Client: The target is a T9SS type A sorting domain-containing protein from Flavobacterium sp.: MWVTSLVASQCGQPTAASLTQQLNITPYPGFPNYRVKLEEISGEDVVTTEEKIFVYSNFKLNQFSIAGSGKNCNVFVAIKLNGVFGDYDTPCDLFTAAAPRTIKPEFKATAYPNSFATNFMIDVKTSGESVVIIKVYDMVRRLIDQREVRVLDIETTTIGERYPSGIYNVVVSQEDTVETVRVVKR

My starting nanobody, numbered sequentially along the chain, is: EVQLVESGGGLVQAGGSLRLSCAASGFTVSDVATYWYRQAPGKEREWVAAIITSGNTYYADSVKGRFTISRDNSKNTVYLQMNSLKPEDTAVYYCNVQGEDEYPDPTRYWGQGTQVTVSS

In silico complex, binder last:
């Protein structure tokens, strides 16, 4: 049984989030897709619900058609592996803020290029000073590369030079914050 | 449904300038990284530039200092300003974004491309 949720820092009672704030899912290693269920709650009743599938372990509330400010919501996450979604775990309670609030520092990682012949690099936006862990998995979920990189060194770290052609899932983490990106070696 | 439409290509003399546009629909450009690639005749497609969600920009060595990628969120459009063009910049230019679908390939969504021809 595979379960996950929003990261702990975004899963508290009640956590307030703006519609444009990035929300992060604790990633599952390998190539999971995530189904996110957003429930709007009034009292104990579910007023409306929407599910959306994300390829990466992050999303924003404004990607949901039912999302609006000033609402109590539950956020559920299910992992899709090999065409099968697992069960939702305990939801994270959320209040949708009408205007931006002071937001916890976000951790963002993006690969460039996303299709590479020689190597790729990672752009990391973080307020933390702890080392960044980069783990690279192939399509059969085998760990093929792992780096521990200081934040200062991330912009000069090249990855993937000797990888065989294929698709790779790159898990980038710092302490308990995590981002997953995908790249293609040609 | 994700759509990308490139425009702004054409014929220009060496040393000239062009601005390419990648108009996006079906998603918000500020939510994803956008990439420019190019493919010259008989060559493999190569990366040119990227703009990521934070707004940071990155460039292939061959175009640094000459090309600038930018994003206009109000028009849902990404631009590639190409200055000091050289004959070796001749190619079909493509924009690319990562899809939100369940397929693992992050480079699935491409525009149809716009031709840039630089005469000497």
């Amino acid at each position: 049984m595979w379960v996950t949720s929003l990261v702990a820092s975004q899963c508290g009672q009640p956590t307030a989030a703006s519609l444009t704030q990035q929300l992060n899912i604790t990633p599952y290693p390998g190539f999971p897709n995530y189904r996110v269920k957003l429930e709007e709650i009034s009292g104990e009743d579910v007023v409306t619900t929407e599910e959306k599938i994300f390829v990466y372990s992050n999303f924003k509330l404004n990607q949901f058609s039912i999302a609006g400010s000033g609402k109590n919501c539950n956020v559920f996450v299910a992992i899709k592996l090999n065409g099968v979604f697992g069960d939702y775990d305990t939801p994270c309670d959320l209040f949708t803020a009408a205007a931006p609030r002071t937001i916890k520092p976000e951790f963002k990682a993006t690969a460039y290029p996303n299709s590479f012949a020689t190597n790729f690099m990672i752009d990391v936006k973080t307020s933390g000073e702890s080392v960044v862990i980069i783990k690279v998995y192939d399509m059969v979920r085998r760990l093929i590369d792992q780096r521990e990189v200081r934040v200062l060194d991330i912009e000069t770290t090249t990855i993937g030079e000797r990888y065989p052609s294929g698709i790779y899932n790159v898990v980038v983490s710092q302490e308990d914050t995590v981002e997953t990106v995908r790249v293609v070696k040609r | 449904e994700v759509q990308l439409v490139e425009s702004g290509g054409g014929l220009v003399q060496a040393g000239g300038s062009l601005r390419l546009s990648c108009a996006a629909s079906g998603f918000t450009v500020s939510d994803v990284a956008t990439y420019w690639y190019r493919q010259a005749p008989g060559k493999e497609r190569e990366w040119v530039a990227a703009i990521i969600t934070s707004g940071n920009t990155y460039y292939a060595d061959s175009v640094k200092g000459r090309f600038t990628i930018s994003r206009d969120n109000s028009k849902n459009t990404v631009y590639l300003q190409m200055n000091s063009l050289k004959p070796e910049d001749t190619a079909v230019y493509y924009c690319n974004v990562q899809g939100e679908d369940e397929y693992p390939d992050p480079t699935r969504y491409w525009g149809q491309g716009t031709q840039v021809t630089v005469s000497s």

Consultant: Every structure here is modeled, so each effect on binding is a prediction rather than a measurement.

Client: Would ordering P104->L give me a better binder than I have now?

Consultant: Yes, a better binder is predicted. In CDR3, P104 only grazes the target, whereas leucine packs against target V55, Y56, V181 and R182. The pose shifts: binder Q98 trades its hydrogen bond to target Y56 for bonds to N114 and the R182 backbone, and binder E102 loses its salt bridge to target K80. Leucine's longer nonpolar side chain probably reaches a patch that proline cannot. This becomes the baseline.

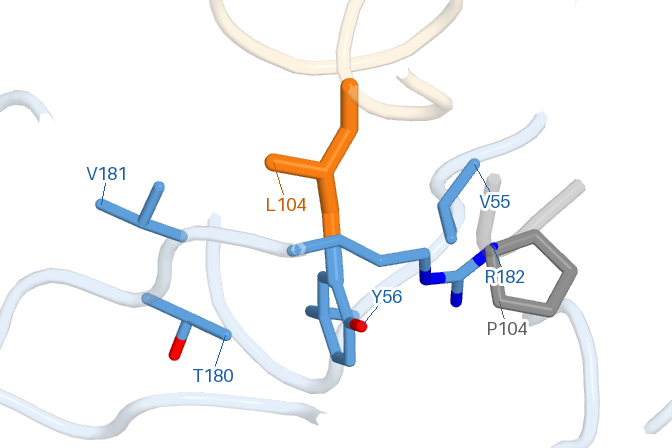
P104->L with target V55, Y56, T180, V181 and R182 in blue, the old side chain overlaid in gray and the new one in orange. These views use one predicted model apiece and draw its polar contacts as dashes; some don't hold up in repeat predictions, and the text doesn't count them.

Client: What is the expected binding consequence of G99->N?

Consultant: Decline, and a large one. This CDR3 glycine has no steady contact. Asparagine gains a backbone hydrogen bond to target Y56, but the pose moves and binder L104 leaves target V181 and R182. The loop may need glycine's flexibility.

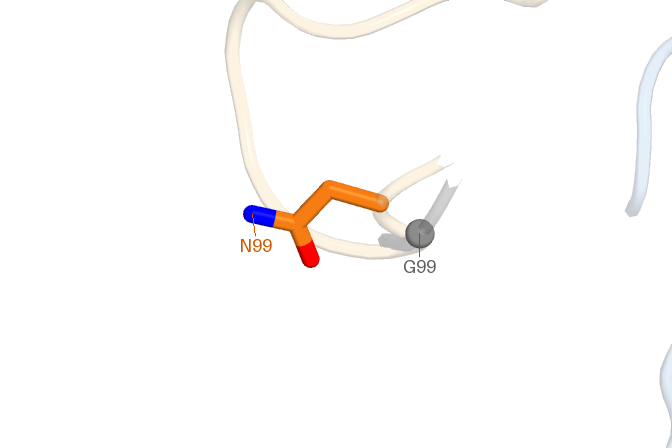
G99->N, with no target residue close enough to draw.

Client: Is Y103->W likely to make the binder stickier toward the target?

Consultant: No, it is predicted to be far less sticky. Neither ring makes steady target contact, yet the pose shifts and neighboring L104 again loses target V181 and R182. The effect seems indirect, perhaps through the shape of CDR3.

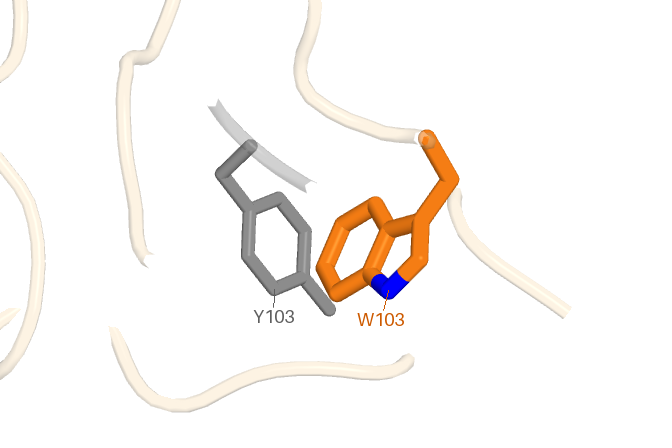
Y103->W, with no target residue near enough to show.

Client: Would D101->G be a better binder to order?

Consultant: No, a worse one is expected. The CDR3 aspartate hydrogen-bonds to target Q63, which glycine merely brushes. Binder E102 gains a salt bridge to target K52, but binder L104 loses target V181 and R182, and binder P106 loses V183.

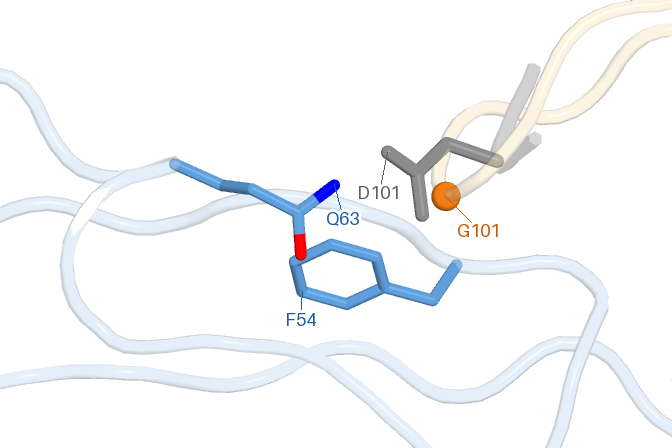
D101->G with target F54 and Q63.

Client: What verdict describes the prediction for D105->Y?

Consultant: Decline, a steep one. D105 in CDR3 has no steady target contact in the baseline, and the tyrosine variant cannot be placed reliably, so contacts offer no explanation.

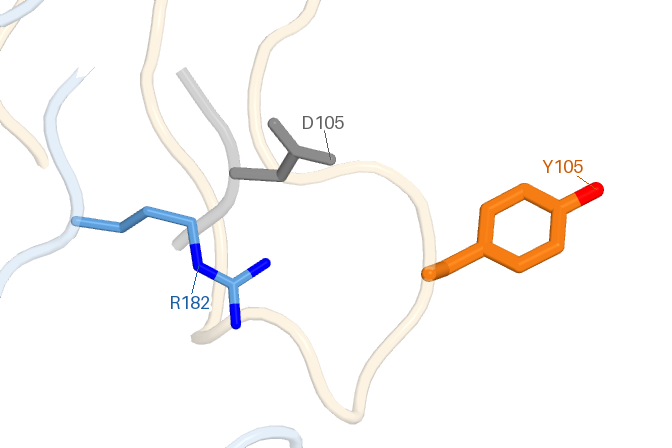
D105->Y laid onto the baseline pose, with target R182.

Client: Is D101->V likely to be stickier?

Consultant: No, likely less sticky in the model. Valine cannot keep the hydrogen bond to target Q63 and only skims target I53 and V55. Binder L104 also comes away from target V181 and R182.

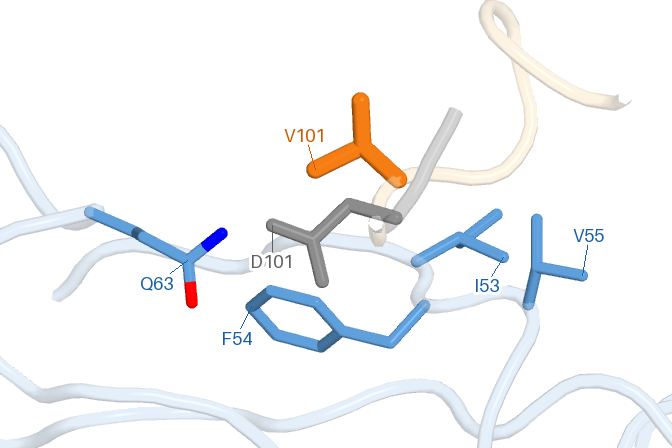
D101->V with target I53, F54, V55 and Q63.

Client: Would ordering D101->E get me a better binder?

Consultant: No, a worse binder is predicted. Glutamate keeps the charge but reaches farther, exchanging the bond to target Q63 for a salt bridge with target K52 and packing on F54. Nearby loop residues gain contacts too, while binder L104 loses target V181 and R182. Charge alone does not appear to be enough.

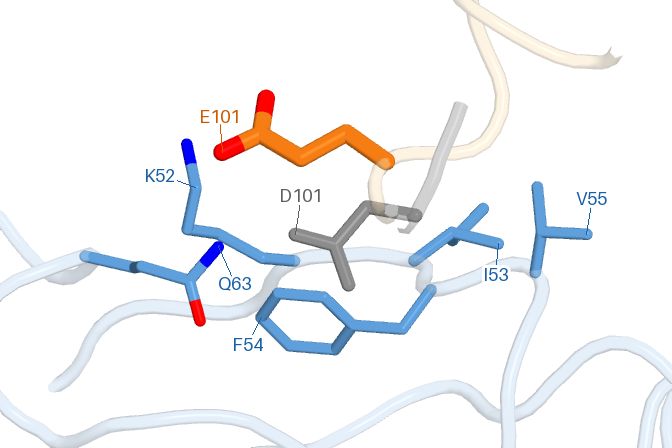
D101->E with target K52, I53, F54, V55 and Q63.

Client: Give me a verdict on the modeled effect of Q98->Y.

Consultant: Decline, by a wide margin. In CDR3, Q98 hydrogen-bonds to both target N114 and the R182 backbone. Tyrosine keeps the backbone bond but abandons N114 and lies against target Y56, V181 and R182. Binder L104 loses those last two, which suggests the ring competes for its patch.

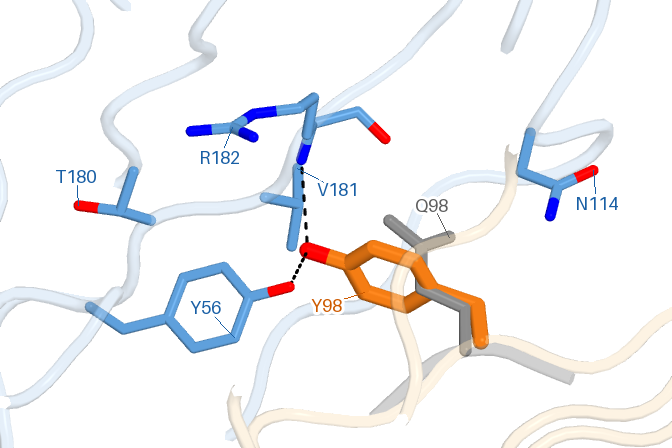
Q98->Y with target Y56, N114, T180, V181 and R182.

Client: Should D101->L make it stickier?

Consultant: No, the prediction is less sticky. Leucine packs on target F54 and binder E100 takes over the bond to target Q63, yet binder L104 still loses target V181 and R182. Glycine, valine, glutamate and leucine all share that loss, so aspartate may help hold the loop in place.

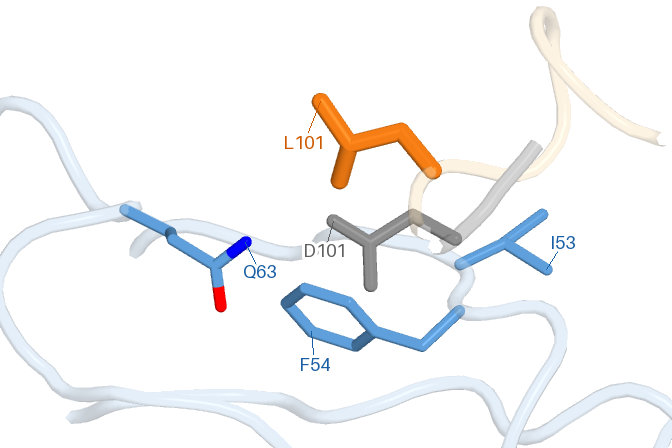
D101->L with target I53, F54 and Q63.

Client: Would I get a better binder by ordering A33->T?

Consultant: No, a much worse one is expected. This CDR1 alanine lightly touches target T110, and threonine leaves no trustworthy pose. There may be too little room for a branched side chain, though no contacts confirm that.

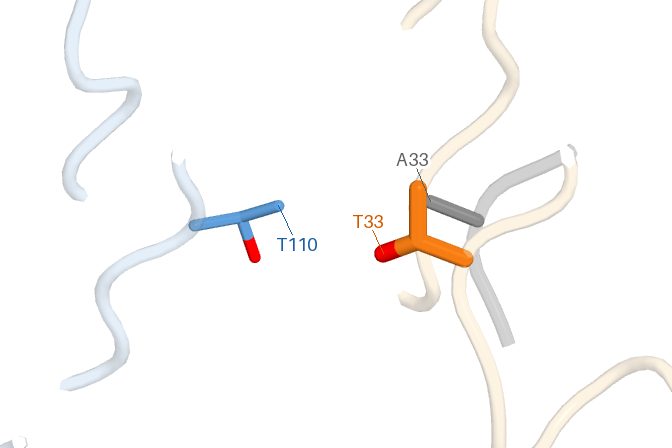
A33->T with target T110.

Client: What is predicted for Y35->A?

Consultant: Decline, a large one. Y35 in CDR1 hydrogen-bonds to the backbone of target A111 and rests against Y112, P113 and N114. Alanine has neither hydroxyl nor ring, and no dependable pose emerges. The tyrosine probably serves as an anchor.

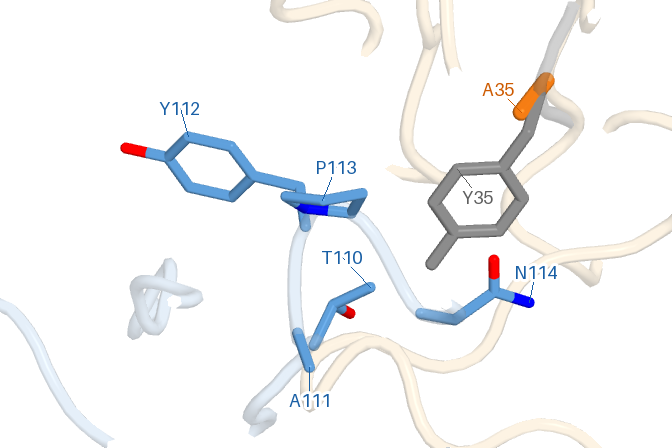
Y35->A laid onto the baseline pose, with target T110 through N114.

Client: Is T107->G likely to make the binder stickier?

Consultant: No, likely less sticky, as modeled. T107 in CDR3 just grazes target V184, and glycine has no steady contact. Binder L104 also loses target V181 and R182, perhaps because glycine loosens the loop.

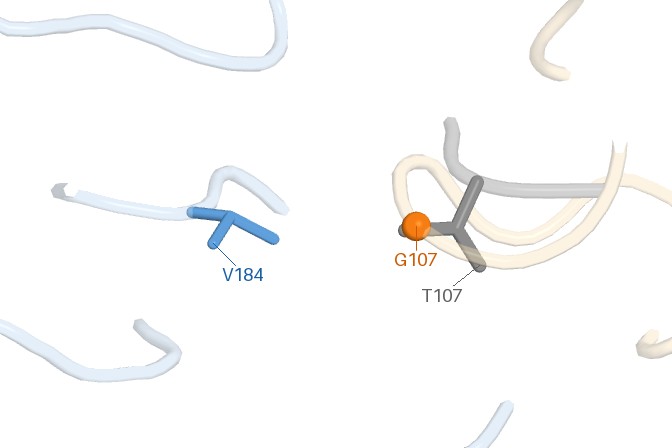
T107->G with target V184.

Client: Would ordering I52->R improve on the baseline?

Consultant: No, it is predicted to bind far worse. In CDR2, I52 packs on target T110 and D123. Arginine could in principle pair with that aspartate, but the model finds no convincing pose. A long, charged side chain may simply not fit.

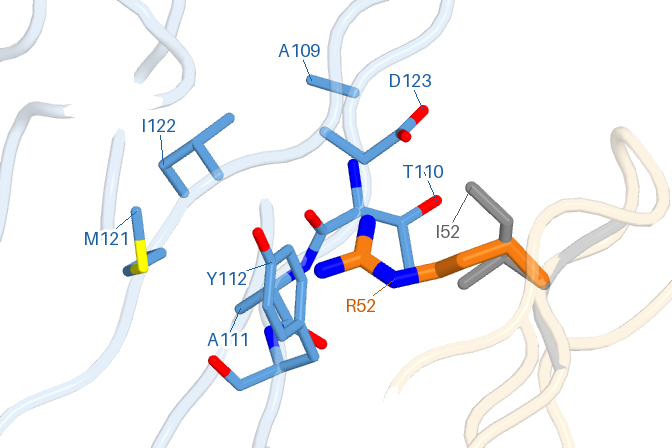
I52->R laid onto the baseline pose, with target A109 through Y112 and M121 through D123.

Client: A verdict on the expected consequence of S54->W?

Consultant: Improvement. This CDR2 serine makes only glancing contact with target D123 and K125. Tryptophan spreads over target K108, A109, T110, D123, V124 and K125 and hydrogen-bonds to D123, although binder I52 stops packing on D123. The broad ring probably covers strand surface that serine left exposed, including the nonpolar stems of the lysines. It joins L104 in the baseline.

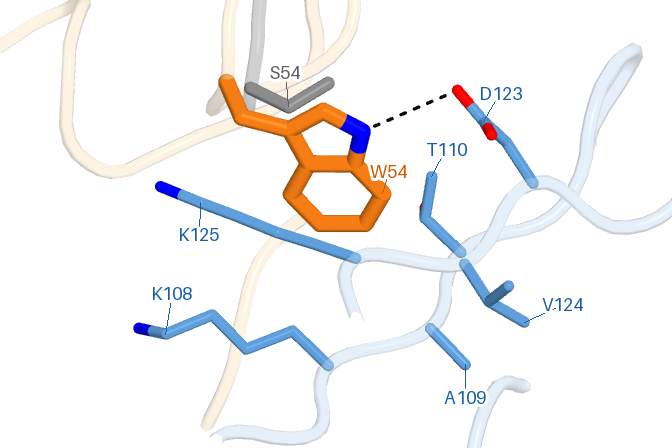
S54->W with target K108, A109, T110, D123, V124 and K125.

Client: Is I52->T likely to make that design stickier?

Consultant: Yes, it is predicted to be stickier. Threonine packs on target T110 just as isoleucine does, while binder W54 loses its hydrogen bond to target D123 and binder Q98 packs less on target N114. The contacts do not explain the gain, though a smaller, more polar residue may sit more comfortably near the tryptophan. The substitution enters the baseline.

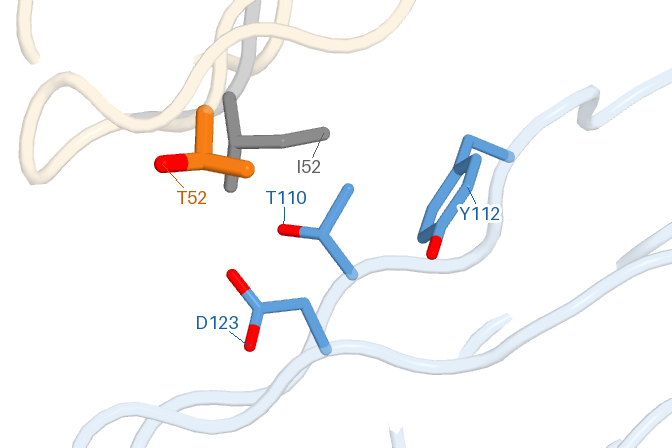
I52->T with target T110, Y112 and D123.

Client: Would ordering P106->I give me a better binder?

Consultant: No, a much worse binder is expected. This CDR3 proline packs on target N114, R182, V183 and V184. Isoleucine gains target S115 but gives up R182 and V183, the pose shifts, and binder L104 loses target V55 and V181. Proline's rigid ring likely both fits this surface and braces the loop.

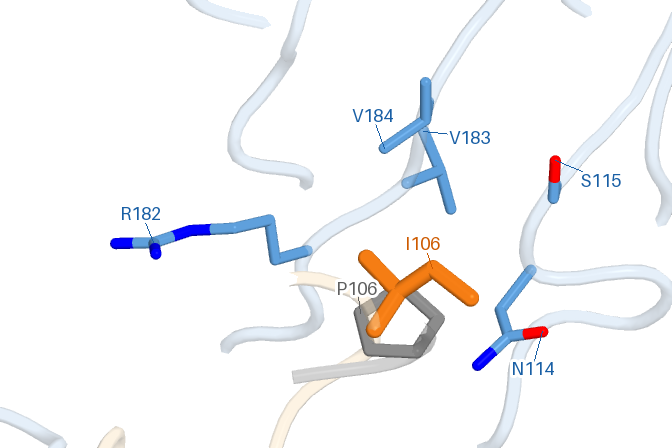
P106->I with target N114, S115, R182, V183 and V184.

Client: How would you sum up the prediction for Y35->W?

Consultant: Decline, a severe one. Tryptophan keeps the backbone bond to target A111 and touches N114, but loses Y112 and P113. As the pose moves, binder Q98 loses its bond to target N114 and binder L104 loses target V55 and V181. With alanine also faring badly, the site seems to suit tyrosine's size and shape.

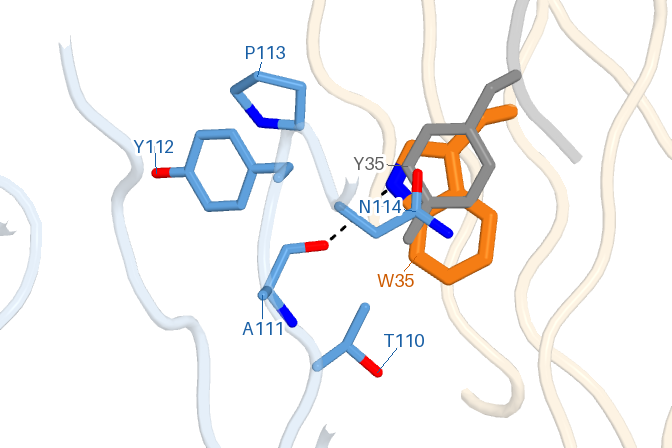
Y35->W with target T110 through N114.

Client: Which design comes out best overall?

Consultant: The one carrying I52->T + S54->W + P104->L, predicted to bind far better than the start, with a confidently modeled interface: EVQLVESGGGLVQAGGSLRLSCAASGFTVSDVATYWYRQAPGKEREWVAAITTWGNTYYADSVKGRFTISRDNSKNTVYLQMNSLKPEDTAVYYCNVQGEDEYLDPTRYWGQGTQVTVSS

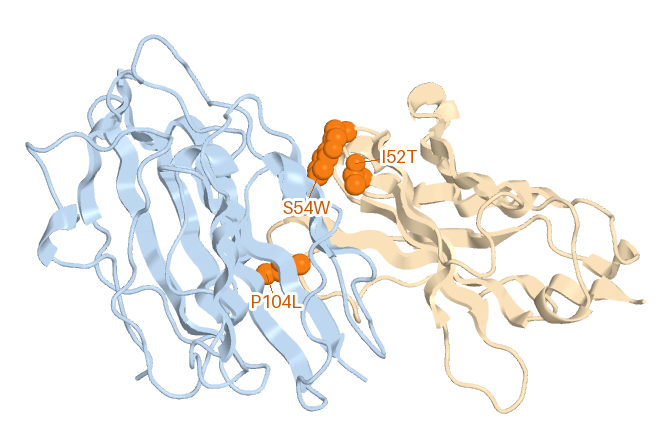
The final complex, with the target pale blue, the binder pale orange and the side chains that differ from the start as orange spheres.

Client: So what does this target want from a binder?

Consultant: The predictions favor a polar and aromatic core around target A111 through S115. Binder Y35, Y37 and W47 supply the rings, and Y37, N96 and Q98 hydrogen-bond to target N114. At the edge, binder E44 forms a salt bridge with target R186.

In CDR2, they favor a broad aromatic at 54 over the target strands bearing T110 and D123, a compact threonine at 52, and hydrogen-bonding partners for target D123 in binder N56 and Y58.

In CDR3, they favor a nonpolar leucine at 104 against target V55, V181 and R182, and proline at 106 against target N114 and R182 through V184. Many weaker variants lose part of that leucine's packing, even when they gain a salt bridge or hydrogen bond elsewhere.

They argue against resizing binder Y35, adding bulk at 33 or 98, or putting arginine at 52. They also favor keeping binder G99, D101, Y103, D105 and T107, which have little steady target contact in the final model but may shape the loop that presents L104 and P106.